The target is a YabP/YqfC family sporulation protein from Faecousia.

Target sequence: MKRGKNLAQRLTLPQEVVSQGPLAELHGNTSVCIENHGGILEYTDTRVCIAVQRGTLTVSGCGLRILRMTQRRVEIGGTIRCVEVS

Starting minibinder sequence: DEPDIYYNIDVHLFMSNGKKRALIMTMRDEDDVPDESSLKSFEFEVPKGMTKEEIVDKALEVAGFKKSDYELAVRYNDGINSIQIAAEKIPQ

Co-folded model of the target and the binder:
Amino acid sequence: MKRGKNLAQRLTLPQEVVSQGPLAELHGNTSVCIENHGGILEYTDTRVCIAVQRGTLTVSGCGLRILRMTQRRVEIGGTIRCVEVS
Amino acid sequence: DEPDIYYNIDVHLFMSNGKKRALIMTMRDEDDVPDESSLKSFEFEVPKGMTKEEIVDKALEVAGFKKSDYELAVRYNDGINSIQIAAEKIPQ
Repeated sequence: MKRGKNLAQRLTLPQEVVSQGPLAELHGNTSVCIENHGGILEYTDTRVCIAVQRGTLTVSGCGLRILRMTQRRVEIGGTIRCVEVS
Repeated sequence: DEPDIYYNIDVHLFMSNGKKRALIMTMRDEDDVPDESSLKSFEFEVPKGMTKEEIVDKALEVAGFKKSDYELAVRYNDGINSIQIAAEKIPQ
């Protein structure tokens, strides 16, 4: 008899409101990892805008691509020229 | 005895050049340990008027999950424009 959790219990808790400020970690100029995000506002190969607590985190550059994304974390790769918090 | 195998299928909605798009990230989990090497991503353009339920169906199709083969749980996280899907293969 299987004793695992039901499937709904495997979903992460919803983040209806971003309650913590963003944590951004820049790895050289080739990737940035952002925690405590509020979702994607804009995504092109030159600009990725991420909602954060009380504002926006904008990554600018070229060849930008979202490499990994979960409900809490997003990793953006490419050639990063600027990371702006507004 | 038997491992608990399921898939996380995360759908993130956004705008790109004035068009609504979906980014899908899938990952296999075994016994609550995610298999990082299984990460796959997919994208599609979301037509105007497509419902959230229709977006889920399209995401499963694009990502290669035949809906009838899986038990599904779905959570809509409107505050971050995302949809979480957990999928477990139905035994044959």

All structures and binding effects described here are computed, not measured.

The first mutant carries Leu23→Ile, in the binder's second strand, where leucine rests against the target's Ile66. Predicted affinity falls relative to the starting design, which remains the reference. Isoleucine still reaches Ile66, so the contacts don't explain the loss, though branching close to the backbone may fit less well here.

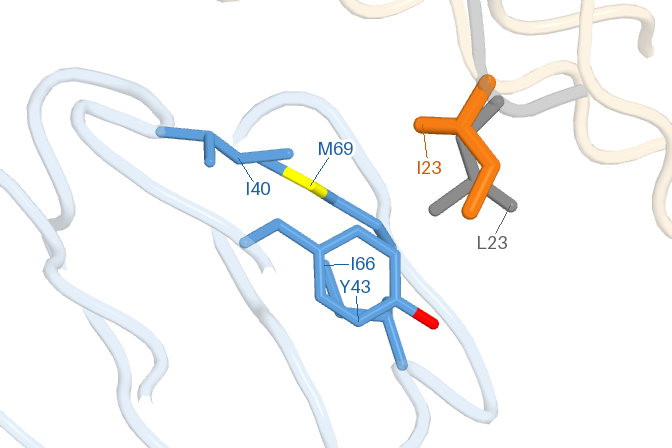
Leu23→Ile, with the old side chain in gray, the new one in orange and target residues Ile40, Tyr43, Ile66 and Met69 in blue. Here and below, any dashes link polar atoms that lie close in one sampled model; some don't hold up in repeat predictions, and the text doesn't count them.

Met15→Ile changes a first-strand residue that only grazes the target's Leu41, Glu42 and Tyr43. The mutation is predicted to be neutral and is not kept. Isoleucine brushes Leu41 and Glu42 just as lightly, suggesting that neither side chain contributes much.

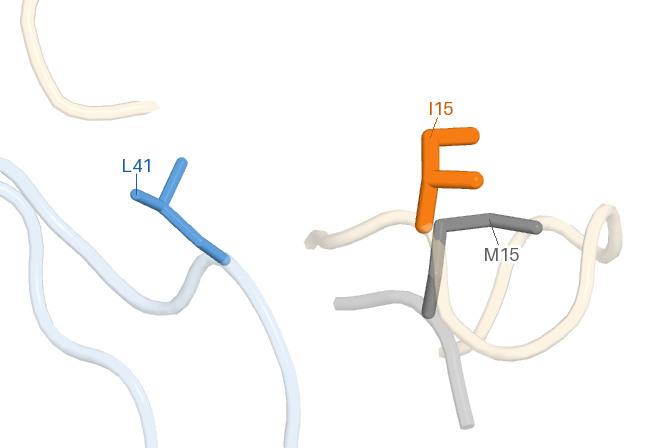
Met15→Ile beside the target's Leu41.

Met25→Glu replaces a second-strand methionine that lies against the target's Ile66 and Arg68. It is predicted to be deleterious, so methionine stays. The glutamate contacts target Arg68 and Met69, forming a salt bridge with the former and a hydrogen bond to the latter's backbone, while binder Met15 gains a backbone hydrogen bond with target Leu41. The Ile66 contact disappears, however, and the new polar bonds probably cannot repay the cost of losing hydrophobic packing and partly burying a charge.

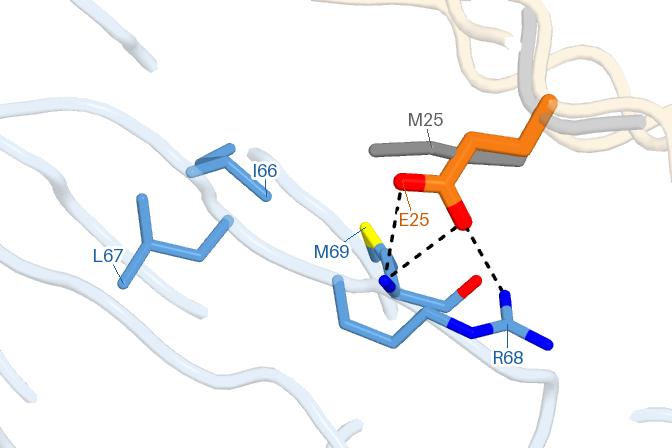
Met25→Glu with target residues Ile66, Leu67, Arg68 and Met69.

In a binder loop, Ile80→Gln alters a side chain that sits against the target's Gly38 and Gln71. Predicted affinity rises, and this mutant becomes the reference. Glutamine keeps that packing and adds hydrogen bonds to the backbone of target His37 and Gln71. Elsewhere, binder Gln84 takes over from Asn77 and Ser82 in hydrogen bonding to Gln71, and binder Met15 gains a backbone bond with target Leu41. The likely lesson is that an amide can satisfy a target loop's exposed backbone groups, which a hydrocarbon can only cover.

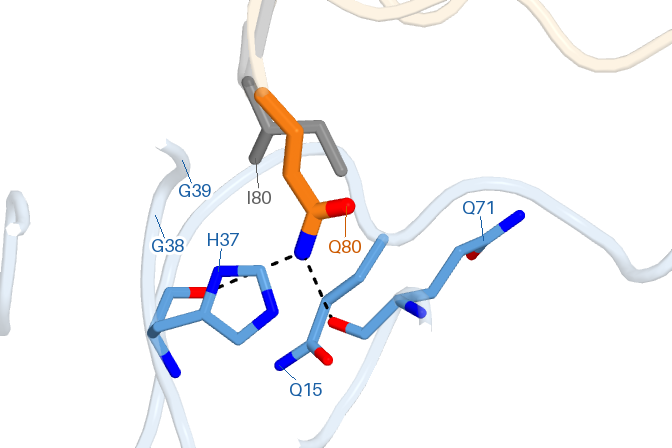
Ile80→Gln near the target's His37, Gly38, Gly39 and Gln71.

With Gln80 in place, Leu23→Val shortens the binder residue that meets the target's Ile66. Predicted affinity falls sharply, and leucine is retained. Valine loses Ile66 and only skims target Ile40, and the backbone bond between binder Met15 and target Leu41 is gone. Together with the isoleucine result, this suggests that the site needs both leucine's reach and its shape.

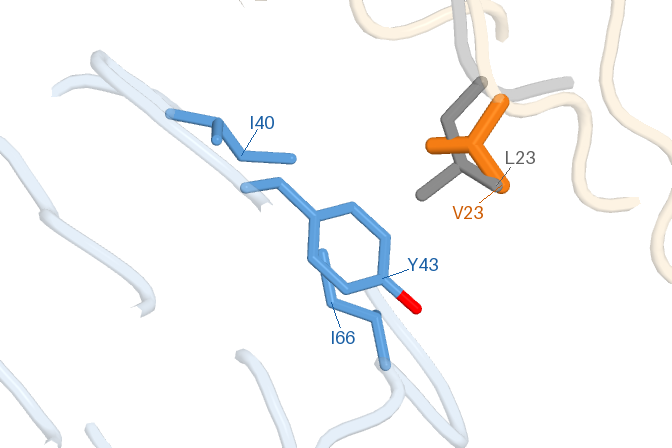
Leu23→Val with the target's Ile40, Tyr43 and Ile66.

Glu88→Lys reverses the charge of a fifth-strand residue that forms a salt bridge with target Arg3 and touches Leu7. Predicted affinity hardly moves, so the reference stands. Lysine keeps the Leu7 contact without the bridge, and binder Asp1 now meets target Lys2. The bridge may be worth little because water competes for both charges.

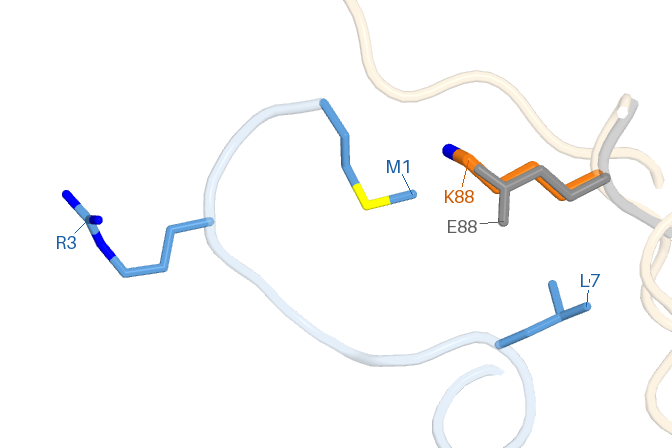
Glu88→Lys alongside target residues Met1, Arg3 and Leu7.

His12→Trp enlarges a ring on the binder's first strand that contacts the target's Met69. The mutation is predicted to be beneficial and joins Gln80 in the reference. Tryptophan spreads across target His37, Ile40, Met69, Thr70 and Gln71, while binder Asp10 replaces Gln84 as a hydrogen-bond partner of Gln71. The broad indole probably buries a patch that histidine only partly covers.

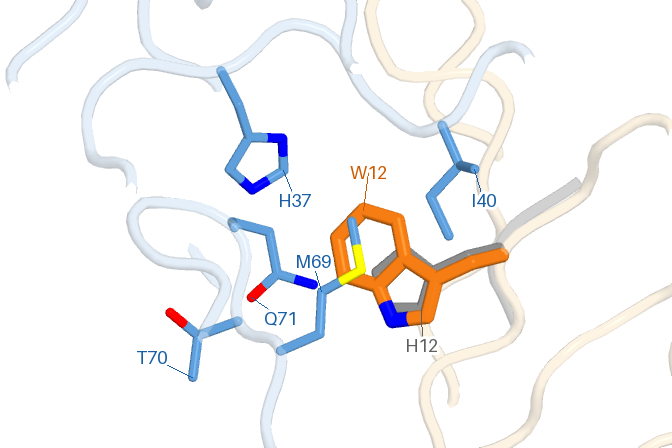
His12→Trp among the target's His37, Ile40, Met69, Thr70 and Gln71.

On the binder's fourth strand, Glu71→Phe replaces a glutamate that leans on the target's Leu7. This is predicted to be strongly deleterious and is discarded. Phenylalanine finds no lasting contact with the target. Binder Ala73 also loses target Ala8, and binder Arg75 and Gln80 lose their hydrogen bonds to the backbone of target Thr12 and His37, respectively. Although binder Trp12 and Met25 gain some packing, the bulky ring seems to shift the binding pose instead of settling onto Leu7.

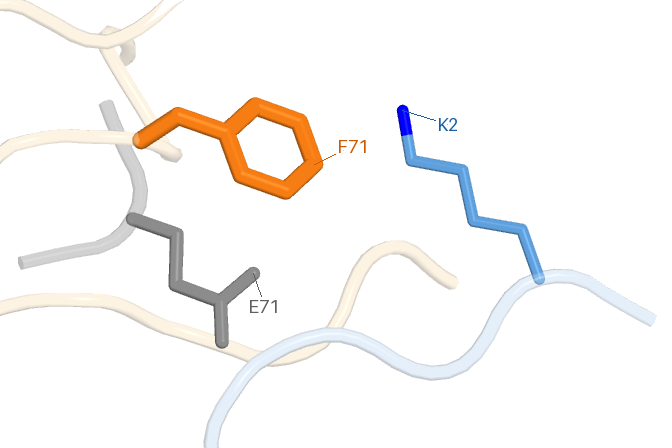
Glu71→Phe, with the old binder laid onto the new pose and the target's Lys2 drawn.

Met15→Arg puts a charge at a binder position whose backbone now hydrogen bonds to that of target Leu41 and Tyr43. Predicted affinity is essentially unchanged, and methionine stays. Arginine makes the same bonds, as expected for an interaction that does not use the side chain.

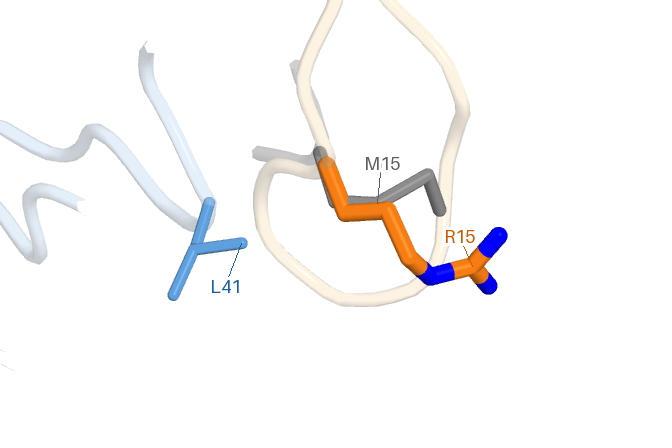
Met15→Arg next to the target's Leu41.

Asp4→Glu lengthens a binder loop residue that forms a salt bridge with target Arg10. The predicted effect is neutral, leaving the reference as it is. Glutamate preserves the bridge and touches target Arg3, while binder Arg75 bonds to the backbone of target Leu13 and binder Asn77 meets target Gln15. These additions apparently count for little.

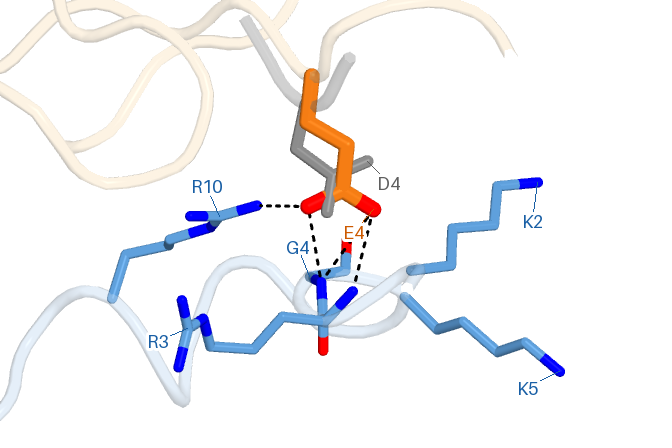
Asp4→Glu with target residues Lys2, Arg3, Gly4, Lys5 and Arg10.

Tyr6→Phe removes the hydroxyl from a first-strand ring lying against the target's Arg10. Predicted affinity holds steady, and the mutation is not adopted. Phenylalanine also rests on Arg10, so the ring is probably the part that supplies this contact.

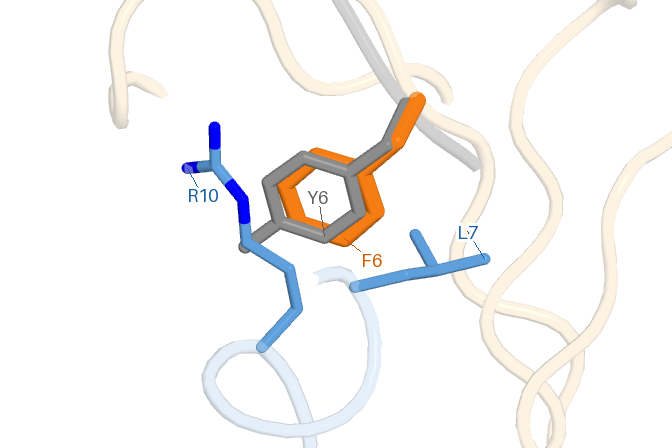
Tyr6→Phe beside the target's Leu7 and Arg10.

Met27→Glu changes a second-strand residue in only glancing contact with target Arg68. It is predicted to be neutral and is left behind. The glutamate forms a salt bridge with Arg68, but binder Glu36 loses its own, so the arginine appears simply to trade partners.

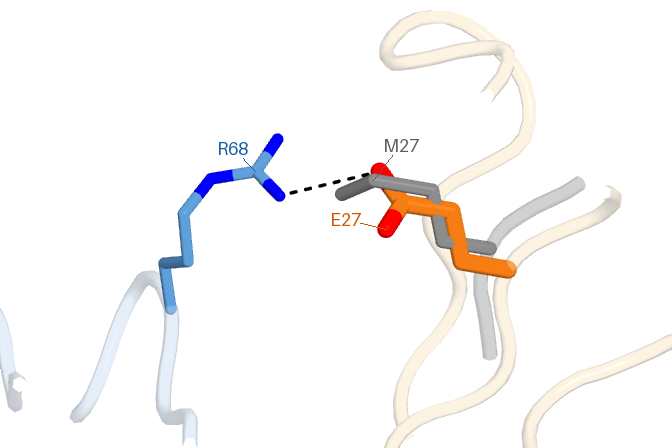
Met27→Glu and the target's Arg68.

Met15→Leu revisits the binder position whose backbone pairs with target Leu41 and Tyr43. There is no appreciable change in predicted affinity, and the reference holds. The pairing survives, and the similar results for isoleucine, arginine and leucine suggest that the side chain matters little.

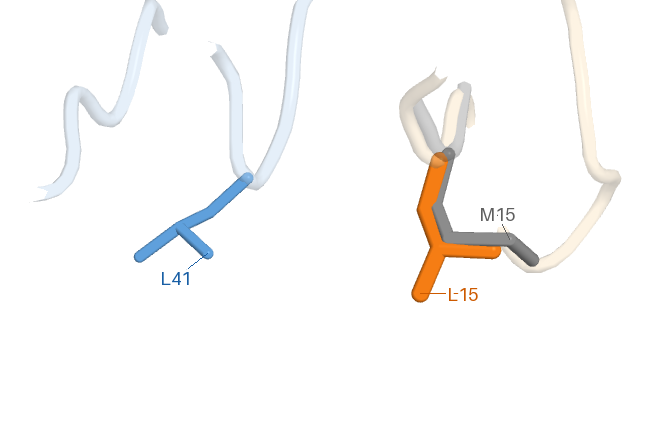
Met15→Leu shown with target Leu41.

Glu88→Asp shortens a binder side chain that touches target Leu7 in the current reference. Predicted affinity stays level, so glutamate remains. Aspartate still reaches Leu7, though binder Asp32 loses its salt bridge to target Arg10 and binder Gln84 its hydrogen bond to target Thr12. Those polar links may be dispensable.

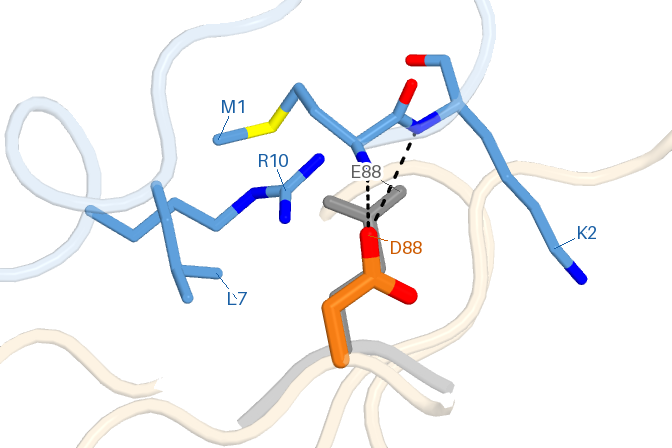
Glu88→Asp with the target's Met1, Lys2, Leu7 and Arg10.

Near the binder's C terminus, Pro91→Tyr swaps a loop residue that has no persistent target contact. This is predicted to be neutral and is not carried forward. Tyrosine finds no steady partner either, presumably because the position lies outside the interface.

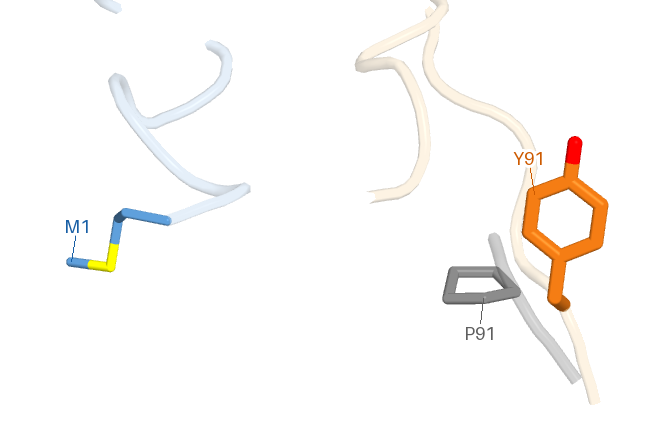
Pro91→Tyr with the target's Met1.

Glu88→Lys returns, this time in the reference containing Trp12, where the glutamate contacts target Leu7. Predicted affinity is again about the same, and lysine is not kept. The Leu7 contact persists, and binder Tyr6 joins it. Binder Asp29 replaces Asp4 in pairing with target Arg10, while binder Ala73 loses target Ala8. Charge at position 88 seems unimportant in either background.

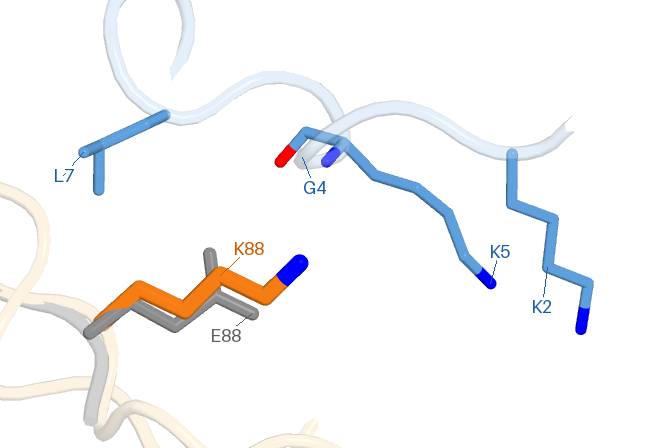
Glu88→Lys with target residues Lys2, Gly4, Lys5 and Leu7.

Val74→Gly removes a fourth-strand side chain at a position that just brushes the target's Leu11. The mutation is predicted to be neutral, and valine stays. Glycine's contact is similarly faint. Binder Gln84 shifts its packing from target Gln71 to Leu11, which binder Ala86 releases, and bonds to the backbone of target Thr12. These exchanges may roughly cancel.

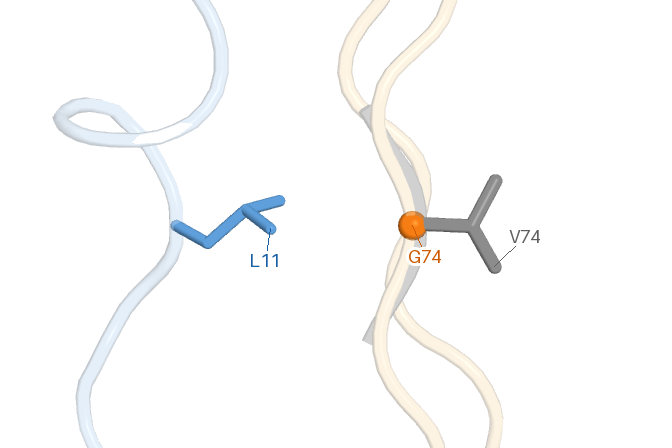
Val74→Gly near the target's Leu11.

The best design overall carries Ile80→Gln and His12→Trp. Its predicted affinity is far above that of the starting design, and its interface is modelled with confidence.

Final sequence: DEPDIYYNIDVWLFMSNGKKRALIMTMRDEDDVPDESSLKSFEFEVPKGMTKEEIVDKALEVAGFKKSDYELAVRYNDGQNSIQIAAEKIPQ

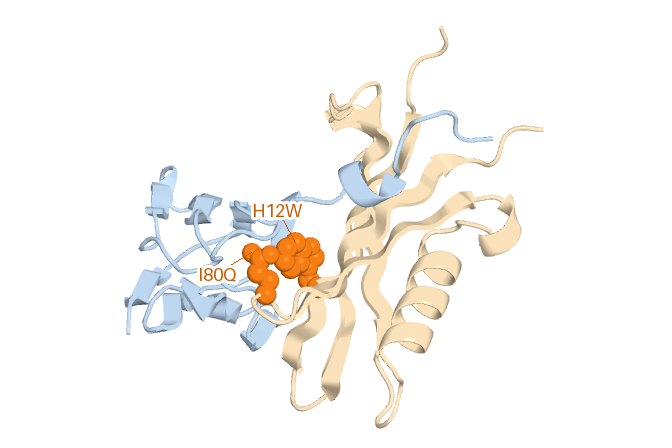
The whole final complex, with the target in pale blue, the binder in pale orange and the side chains that differ from the start as orange spheres.

For this target, the predictions favor a large aromatic at binder position 12, covering the target patch around Ile40 and Met69, and an amide at position 80 that can bond to the backbone of target His37 and Gln71. Against target Ile66, they favor hydrophobic side chains with enough reach: leucine at 23 and methionine at 25. Binder position 15 pairs with the target's strand through its backbone and tolerates varied side chains. In the model, binder Phe14 also covers target Ile40 and Tyr43, and binder Ala73, Arg75 and Ala86 line the target stretch from Leu7 to Pro14, although no mutant tests these positions.

The changes to avoid, according to the predictions, are β-branched residues at binder position 23, glutamate at 25 and phenylalanine in place of Glu71. Reshuffling salt bridges around the target's arginines brings no predicted gain, whereas covering more of its surface and satisfying its exposed backbone appear to help.